# A helical minibinder against thiamine-phosphate synthase

The starting design is a 68-residue minibinder whose three helices lie against helices and loops of its target, thiamine-phosphate synthase from a Bacteroidales bacterium. All structures and binding effects described here are computed, and none is an experimental observation.

Target sequence: MELKKIQFITHYNSKYNYLESALIALEGGIRFIQLRMKNSKHEEVIKVGKELKEECKKYNAQLIVDDYAYLVNEIGIDGVHLGLKDMPIDIARERLGNEKIIGGTANSFEEVLMQYNLGANYIGVGPFNHTTTKEHLSKILGLKGYDDIIEKCKKKNINVPIYAIGGIRLNDLEALKQTGVYGIAISSLILESSNPLETIKEIKNIWR

Starting binder sequence: NEFLRKARETLEELVEYFKESREFLKSLGDKEIVEFLELDFRYKLANFIEMVKNGDPSFVEELGNSRR

The predicted pose of the binder on its target:
């Protein structure tokens, strides 16, 4: 399965609800969406998820949900993203089968290796930089952290797609690409932009 | 003390989240979804207990404030 290199993660702010955030990303040309709906009831996650599923079909985009592995088949979407404190990837794989995307989370090479061995289809590795959304154990990787992780992956023939995440700004994109990460996962870079569609265009021009 | 107060609040939120989720998913009539949720909850609870035992306050960010 070939994953798209730019993943958009939904967010809620004063300008956009979760669905609106994803629709802007799709309009701008992003084709890999993670539906992350904090503080939402399961009924609402299913409703938004099903609506977003139909929009993603129109754009031929991949859609996964954060955390809610048990809702993947109910919504009828492509997979799930799991954090380190969520269900282990191999356990979720047993229930979801081999055709669903299961993304993992890592902050170090050791965690990348663990998630790879459990069968992750991709791994979000971060944080790249400081972010206000997660303050606990700020193990900021920076460019050197990604260089080191990618080098270790190459030495062990680990080829799982790695997405850089956490505090990524527009002027970081070229340097991040040079580290050899497969892709990027972003949210606030787009949603806090004064012109989200133009920002997406710039991201796509750099991250081809 | 503040740590333990936050831990108790998080546990209450986790349990209420599970109860509400189970009731809703049961209403959909799919036994497998309910069993999958129950499996998910067992891992969430086990991870919460381990974080409390280790004095790790990250349970608030990982398990608590995203449940409602």
């Amino acid at each position: 399965m070939e994953l798209k290199k730019i993943q958009f993660i939904t967010h809620y702010n004063s300008k956009y609800n979760y669905l609106e955030s994803a629709l802007i990303a799709l309009e701008g040309g992003i084709r890999f969406i993670q539906l992350r709906m904090k503080n939402s009831k399961h009924e609402e996650v299913i409703k938004v998820g099903k609506e977003l599923k139909e929009e993603c079909k129109k754009y031929n985009a991949q859609l996964i949900v954060d955390d809610y592995a048990y809702l993947v088949n109910e919504i009828g979407i492509d997979g799930v993203h799991l954090g380190l404190k969520d269900m282990p990837i191999d356990i979720a794989r047993e229930r979801l089968g081999n055709e669903k995307i299961i993304g993992g989370t890592a902050n170090s090479f050791e965690e990348v290796l663990m998630q790879y061995n459990l069968g992750a289809n991709y791994i979000g590795v971060g944080p790249f930089n400081h972010t206000t959304t997660k303050e606990h154990l700020s193990k900021i990787l920076g460019l050197k952290g990604y260089d080191d992780i990618i080098e270790k992956c190459k030495k062990k023939n680990i080829n799982v797609p790695i997405y850089a995440i956490g505090g990524i700004r527009l002027n970081d994109l070229e340097a991040l690409k040079q580290t050899g990460v497969y892709g990027i996962a972003i949210s606030s870079l787009i949603l806090e932009s004064s012109n989200p569609l133009e920002t997406i265009k710039e991201i796509k021009n750099i991250w081809r | 003390n503040e740590f333990l107060r936050k831990a108790r609040e998080t546990l209450e939120e986790l349990v209420e989240y599970f109860k509400e989720s189970r009731e809703f998913l049961k209403s959909l009539g799919d036994k497998e979804i309910v069993e999958f949720l129950e499996l998910d909850f067992r891992y969430k609870l086990a991870n919460f207990i381990e974080m409390v035992k280790n004095g790790d306050p990250s349970f608030v960010e990982e398990l608590g404030n995203s449940r409602r």

Binder helix 1 gathers Tyr17, Ser21 and Phe24 around target His42. Helix 2 lays Phe36, Leu37, Leu39 and Tyr43 across a largely hydrophobic patch that includes target Tyr70, Met87 and Ile91, while its Lys44 pairs with target Asp67 and Asp86. Helix 3 and the tail meet the target's loops. Each trial mutates the template, meaning the best binder so far.

## The His42 site and the hydrophobic patch

Trial 1 combines Ser21Glu and Asn65Ile, and predicted binding is improved. On helix 1, glutamate preserves the serine's hydrogen bond to target His42 and also reaches that residue's backbone and neighbouring Lys41. Binder position 65 only grazes target Asn39 before and after, and binder Arg67 loses its salt bridge to target Asp67. The longer reach at position 21 may help, but neither mutation is tested alone. Both enter the template.

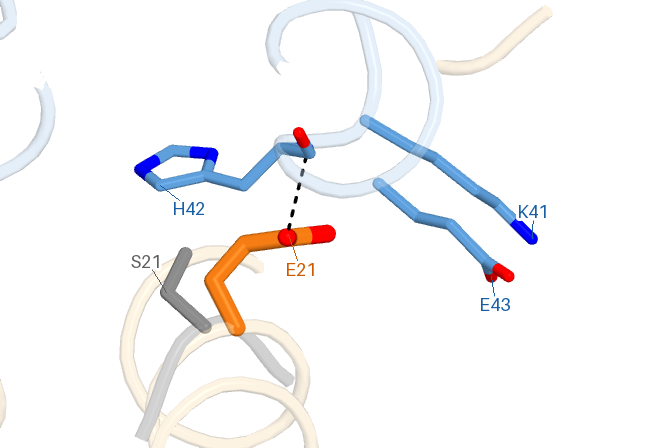
Ser21Glu beside target Lys41, His42 and Glu43, with the old side chain gray, the new one orange and target residues blue. In every panel, a dashed line is a polar contact in that particular model; the text counts only contacts that most of the models share.

Trial 2 introduces Glu21Gln, Leu39Phe, Tyr43Asp and Ser66Val, and comes out far behind in the prediction. The variant cannot be placed reliably, so its contacts are unknown. In the template, Leu39 and Tyr43 of helix 2 together cover target Met87, Pro88 and Ile91. A bulkier ring and a carboxylate could suit this nonpolar surface poorly, although no single mutation can be blamed.

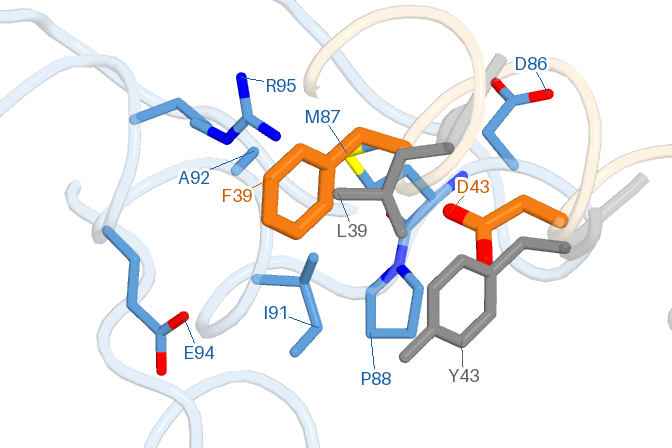
Leu39Phe and Tyr43Asp, overlaid on the earlier pose, near target Met87, Pro88, Ile91 and Arg95.

With Leu28Asp and Glu62Pro, trial 3 is predicted to diminish binding sharply. Leu28 on helix 1 rests against target Glu74, and aspartate there brings like charges together. On helix 3, Glu62 contacts target Lys85 and forms a salt bridge with target Lys134, whereas proline meets target Lys38 and Asn39. Repulsion and a proline-distorted helix are both plausible causes, and binder Tyr17, Ile33 and Lys44 also lose packing.

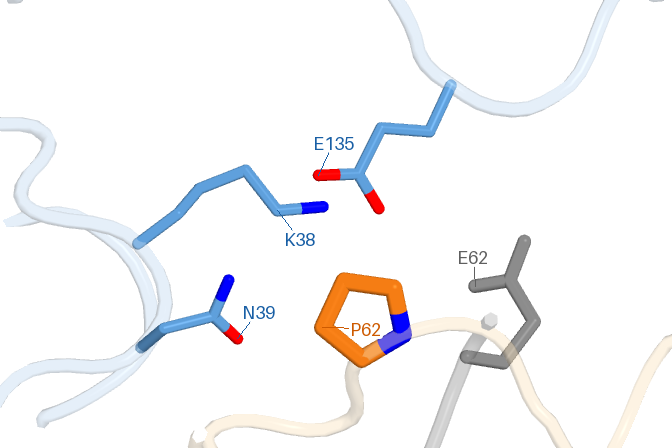
Glu62Pro near target Lys38, Asn39 and Glu135, with the old binder overlaid on the new pose.

Trial 4 makes Tyr17Ala, Phe24Leu, Met51His and Ile65Gln, and scores far below the template. Alanine gives up the tyrosine's hydrogen bonds to target Ser40 and His42, and leucine falls short of target Ile46. New hydrogen bonds from binder His51 to target Lys85, and between the backbones of binder Gln65 and target Asn39, do not compensate. Removing both rings from helix 1 may be the main cost.

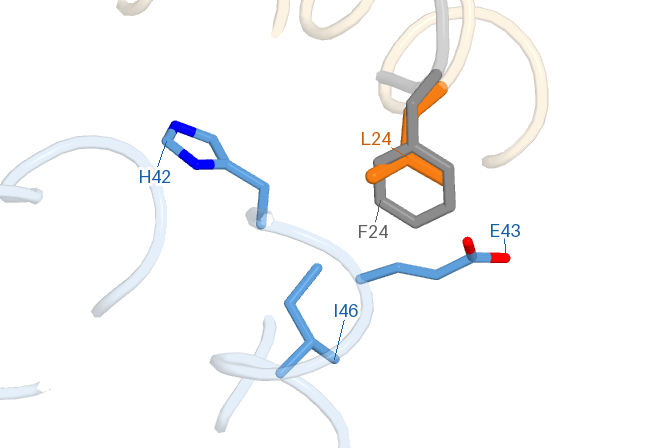
Phe24Leu beside target His42, Glu43 and Ile46.

In trial 5, Leu39Glu stands alone, and predicted binding is reduced. Like the leucine, this helix 2 glutamate lies against target Met87 and Ile91, and it adds a salt bridge to target Arg95. Partly burying a charge on a nonpolar surface probably costs more than the ion pair returns.

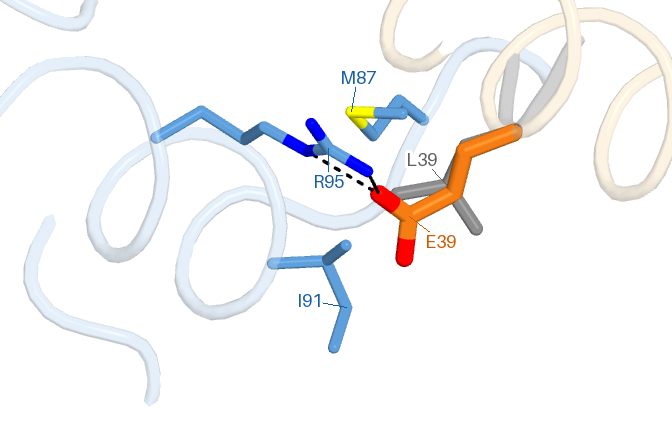
Leu39Glu with target Met87, Ile91 and Arg95.

Trial 6 brings together Tyr17Leu, Glu35Pro, Leu37Tyr and Asn47Val, leaving predicted binding essentially unchanged. Binder position 17 loses its hold on target Ser40 and His42, and valine lacks the asparagine's hydrogen bond to the backbone of target Lys85. Position 35 stays marginal, while the new Tyr37 touches target His42 as well as Tyr70. Gains may offset losses, and the template is retained.

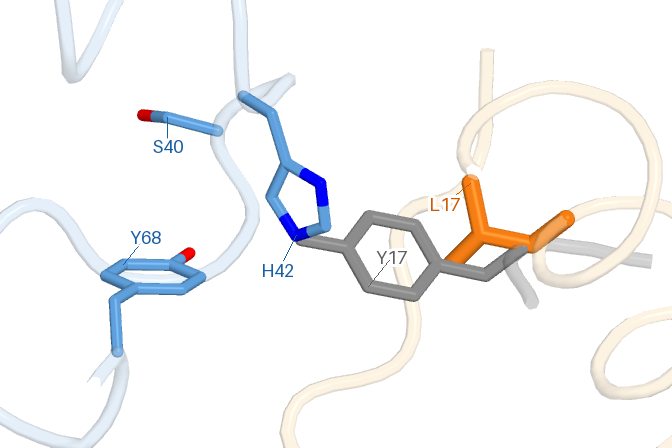
Tyr17Leu near target Ser40, His42 and Tyr68.

## Helix 3, the tail and the polar contacts

Glu61Thr, in trial 7, scores about level with the template and is not adopted. The helix 3 glutamate touches target Lys134 and hydrogen-bonds to the backbone of target Glu135, whereas threonine makes no lasting contact. These loop interactions appear to contribute little.

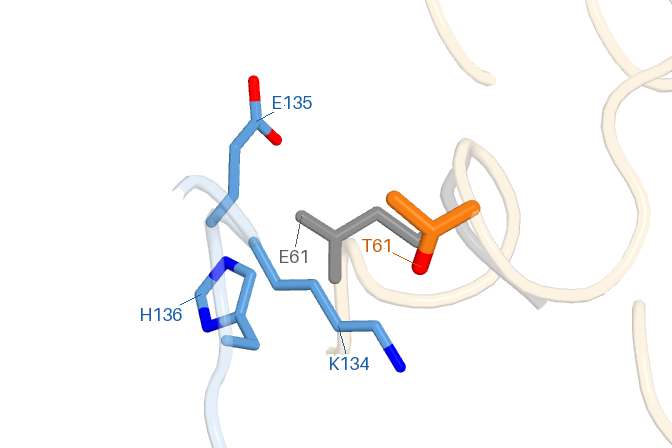
Glu61Thr beside target Lys134, Glu135 and His136.

Trial 8 tests Pro57His, and predicted binding is practically unchanged. Proline on helix 3 leans against target His136, and histidine lets that contact go, again suggesting that this loop offers little grip. The template keeps its proline.

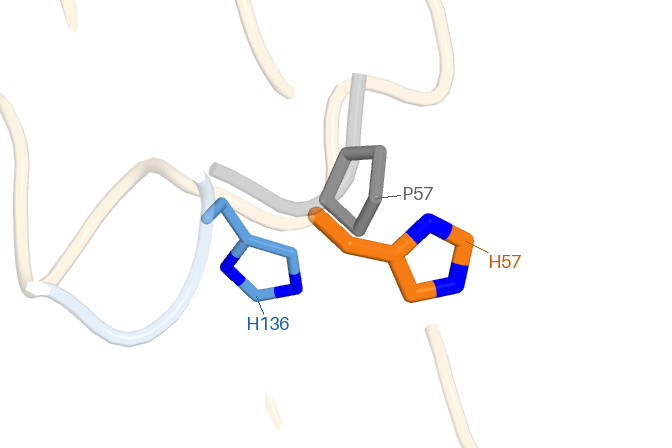
Pro57His near target His136.

Trial 9, comprising Glu21Asp, Leu25Ile, Ile65Met and Arg68Gln, comes out behind in the prediction. The shorter aspartate still hydrogen-bonds to target His42 but misses its backbone. Binder residue 25 shifts from target Tyr70 to His42, from which binder Tyr17 disengages. In the tail, methionine settles against target Asn39, while glutamine loses the arginine's contact with target Tyr18. The rearrangement along helix 1 is one possible cause.

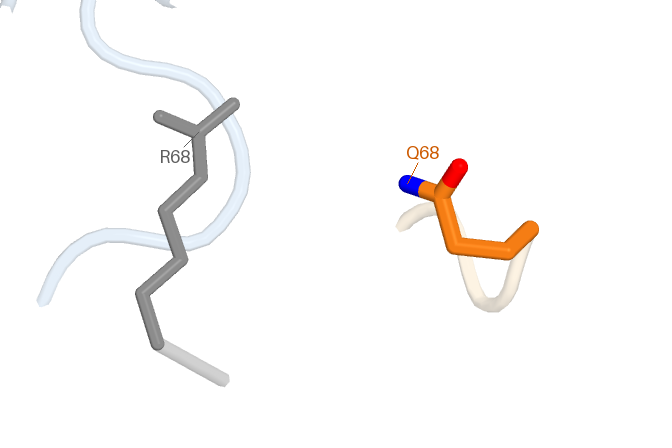
Arg68Gln, with the old binder overlaid on the new pose and no target residue near enough to draw.

Trial 10 applies Leu39Glu, Lys44Arg, Glu62Asp and Arg68Tyr, and predicted binding is greatly reduced. Binder Glu39, already unfavorable alone, pairs with target Arg95 but now misses target Ile91. Arginine maintains the lysine's salt bridges to target Asp67 and Asp86, binder Asp62 lacks the bridge to target Lys134, and the tail tyrosine finds no stable partner. The larger loss suggests that Leu39Glu is not the only liability.

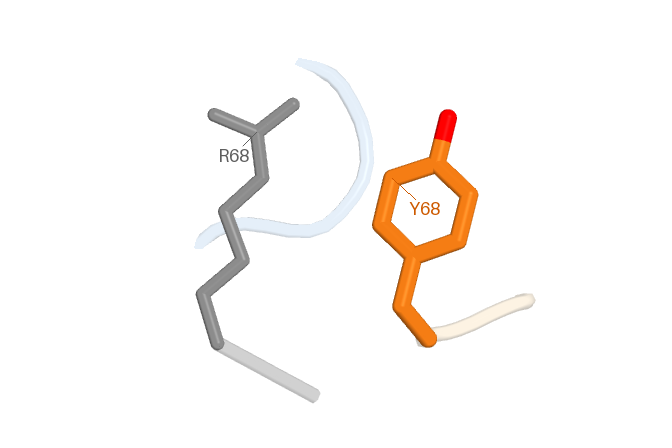
Arg68Tyr, with the old binder superposed on the new pose and no target residue within drawing range.

Trial 11 pairs Arg8Glu with Glu21Ser and comes out roughly even in the prediction, so neither is kept. Binder position 8 has no persistent target contact in either form. Serine holds the hydrogen bond to target His42 while giving up its backbone and target Lys41, which cautions against crediting glutamate alone for trial 1.

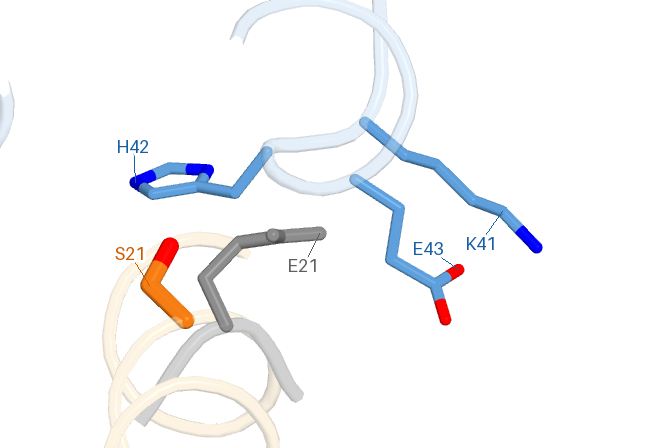
Glu21Ser with target Lys41, His42 and Glu43.

## Helix 2 around target Tyr70

Trial 12 makes the single mutation Leu37His, which is predicted to boost binding. Histidine lies against target Tyr70, as leucine does. Elsewhere, binder Glu32 gains a salt bridge to target Arg95, and binder Tyr17 loses its hydrogen bond to target His42. A compact polar ring may suit the target tyrosine, though the contacts do not settle the reason. His37 joins the template.

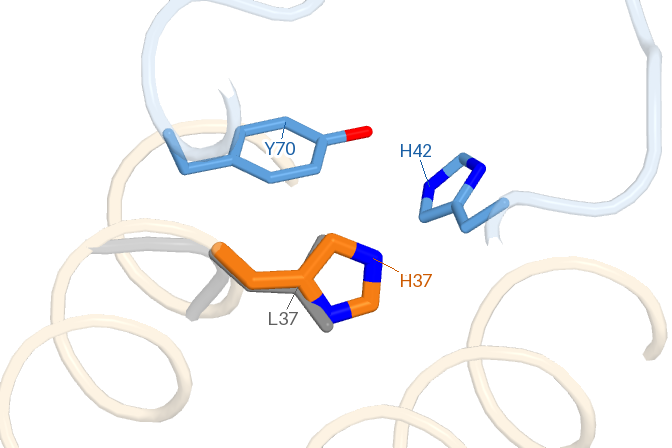
Leu37His beside target His42 and Tyr70.

Leu25Gly, Glu32Gly, Phe36Val and Leu63Ile make up trial 13, which scores far below the template. No dependable binding arrangement emerges. In the template, Phe36 spans target Ala69, Tyr70, Met87, Arg95 and Leu96, a surface valine is probably too small to cover. The glycines remove side chains that meet target His42, Tyr70 and Arg95, and may also loosen helices 1 and 2. These effects cannot be separated.

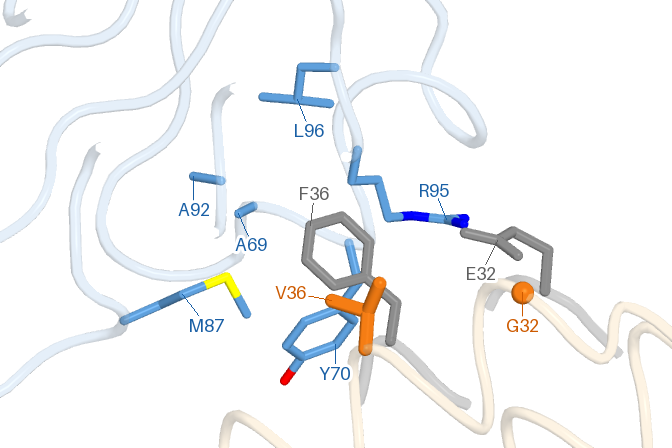
Phe36Val and Glu32Gly near target Ala69, Tyr70, Met87, Arg95 and Leu96.

## The loops around target Ser40 and Lys85

Trial 14 introduces Leu14Met, Tyr17Trp, Glu21Gln and Leu63Phe, and comes out ahead in the prediction. Tryptophan exchanges the tyrosine's hydrogen bonds to target Ser40 and Tyr68, and its contact with target His42, for packing along target Asn39, Ser40 and Lys41. Glutamine preserves the bond to the His42 backbone. Binder Phe63 only brushes target Lys85, and binder Met14 has no regular partner. The broad indole may fit this loop well, but its share is not isolated. All four mutations are carried forward.

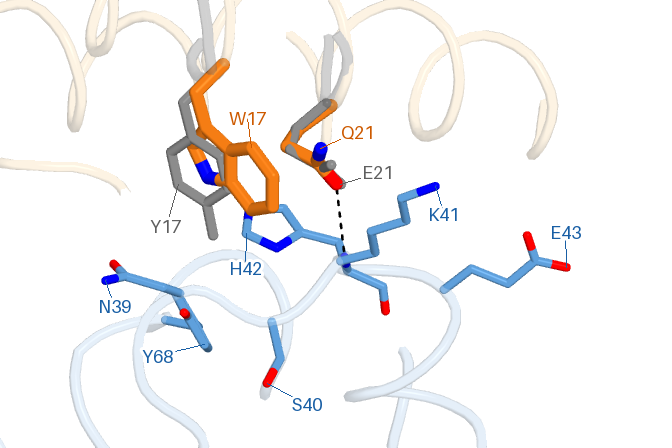
Tyr17Trp and Glu21Gln with target Asn39, Ser40, Lys41, His42 and Tyr68.

In trial 15, Trp17Phe and Glu62Ile leave predicted binding about the same. Phenylalanine still covers target Asn39 and Ser40, trading Lys41 for His42. Isoleucine stays against target Lys85, bonds through its backbone to target Lys38 and removes a like charge near target Asp86. These apparent benefits bring no net gain, and the template stands.

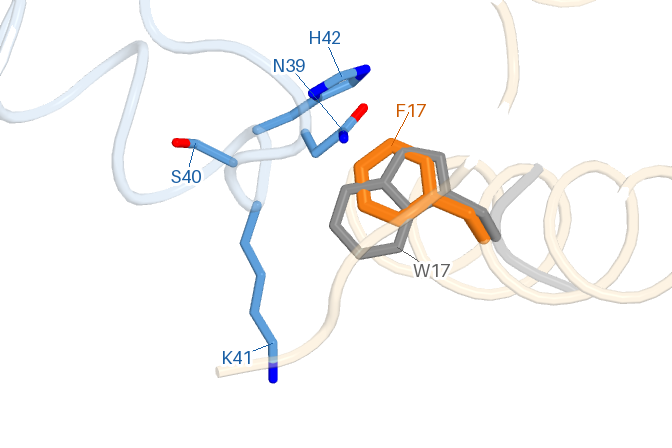
Trp17Phe beside target Asn39, Ser40, Lys41 and His42.

Trial 16 isolates Glu62Asp, which scores on a par with the template and is set aside. The shorter side chain largely withdraws from target Lys85 but also escapes the nearby charge of target Asp86. The effects may cancel, or both may be small.

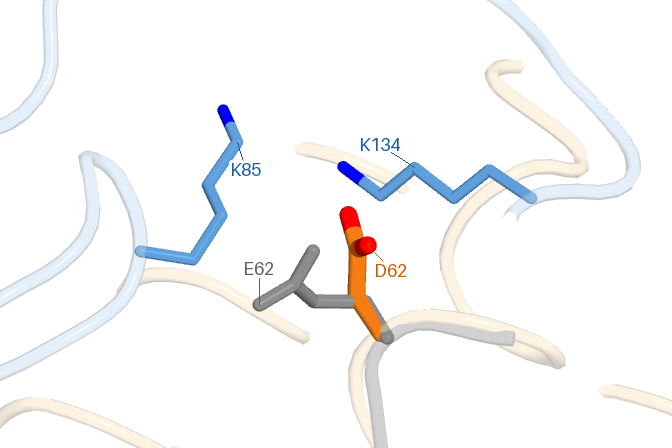
Glu62Asp near target Lys85 and Lys134.

With Tyr43Phe in trial 17, predicted binding is effectively unchanged. Either ring on helix 2 rests on target Pro88 and Ile91, so the hydroxyl appears dispensable. The template retains tyrosine.

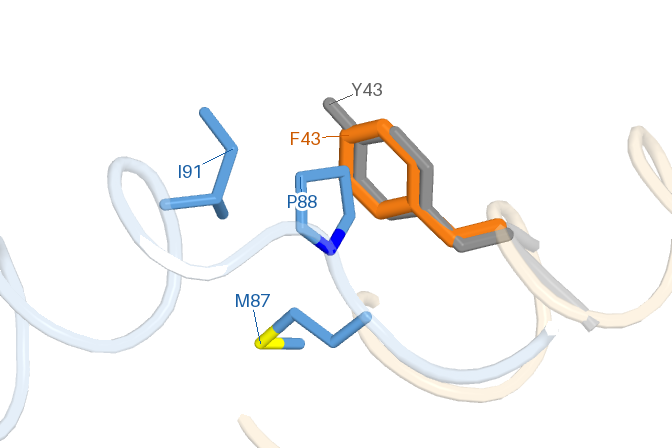
Tyr43Phe with target Met87, Pro88 and Ile91.

## The interface as a whole

The best design is that of trial 14, which comes out far ahead of the start in the prediction and has a confidently modelled interface. It carries Leu14Met, Tyr17Trp, Ser21Gln, Leu37His, Leu63Phe and Asn65Ile.

Final binder sequence: NEFLRKARETLEEMVEWFKEQREFLKSLGDKEIVEFHELDFRYKLANFIEMVKNGDPSFVEEFGISRR

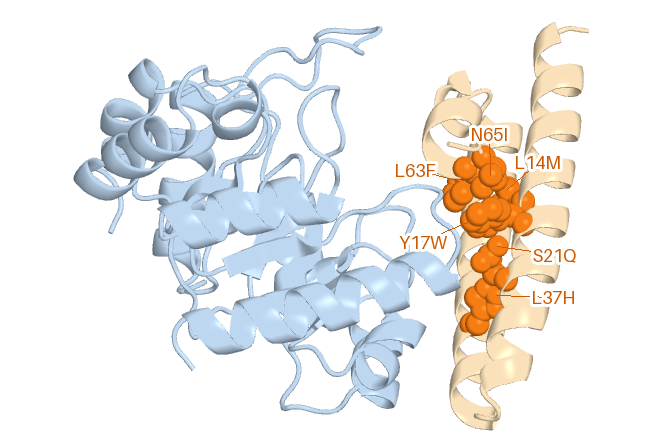
The final complex, with the target pale blue, the binder pale orange and side chains that differ from the start as orange spheres.

On helix 2, the predictions favor nonpolar cover for the patch around target Met87 and Ile91: Phe36, leucine rather than glutamate at position 39, and tyrosine or phenylalanine at 43. Histidine is preferred to leucine at binder position 37, against target Tyr70, the only gain traced to a single mutation. Binder Lys44 complements target Asp67 and Asp86, although the need for its charge is untested.

On helix 1, the favored designs keep Leu25 against target Tyr70, Phe24 against target His42 and Ile46, and a hydrogen-bonding partner for His42 at position 21. They carry an aromatic ring at 17, though leucine is tolerated in one combination. Helix 3 appears more permissive, accepting individual changes at 57, 61 and 62.

The predictions argue against a carboxylate on the hydrophobic patch, even one that gains a salt bridge. Less directly, the combined mutations warn against an acid at binder position 28 beside target Glu74, smaller side chains at 24 and 36, glycines in the contacting helices and proline at 62.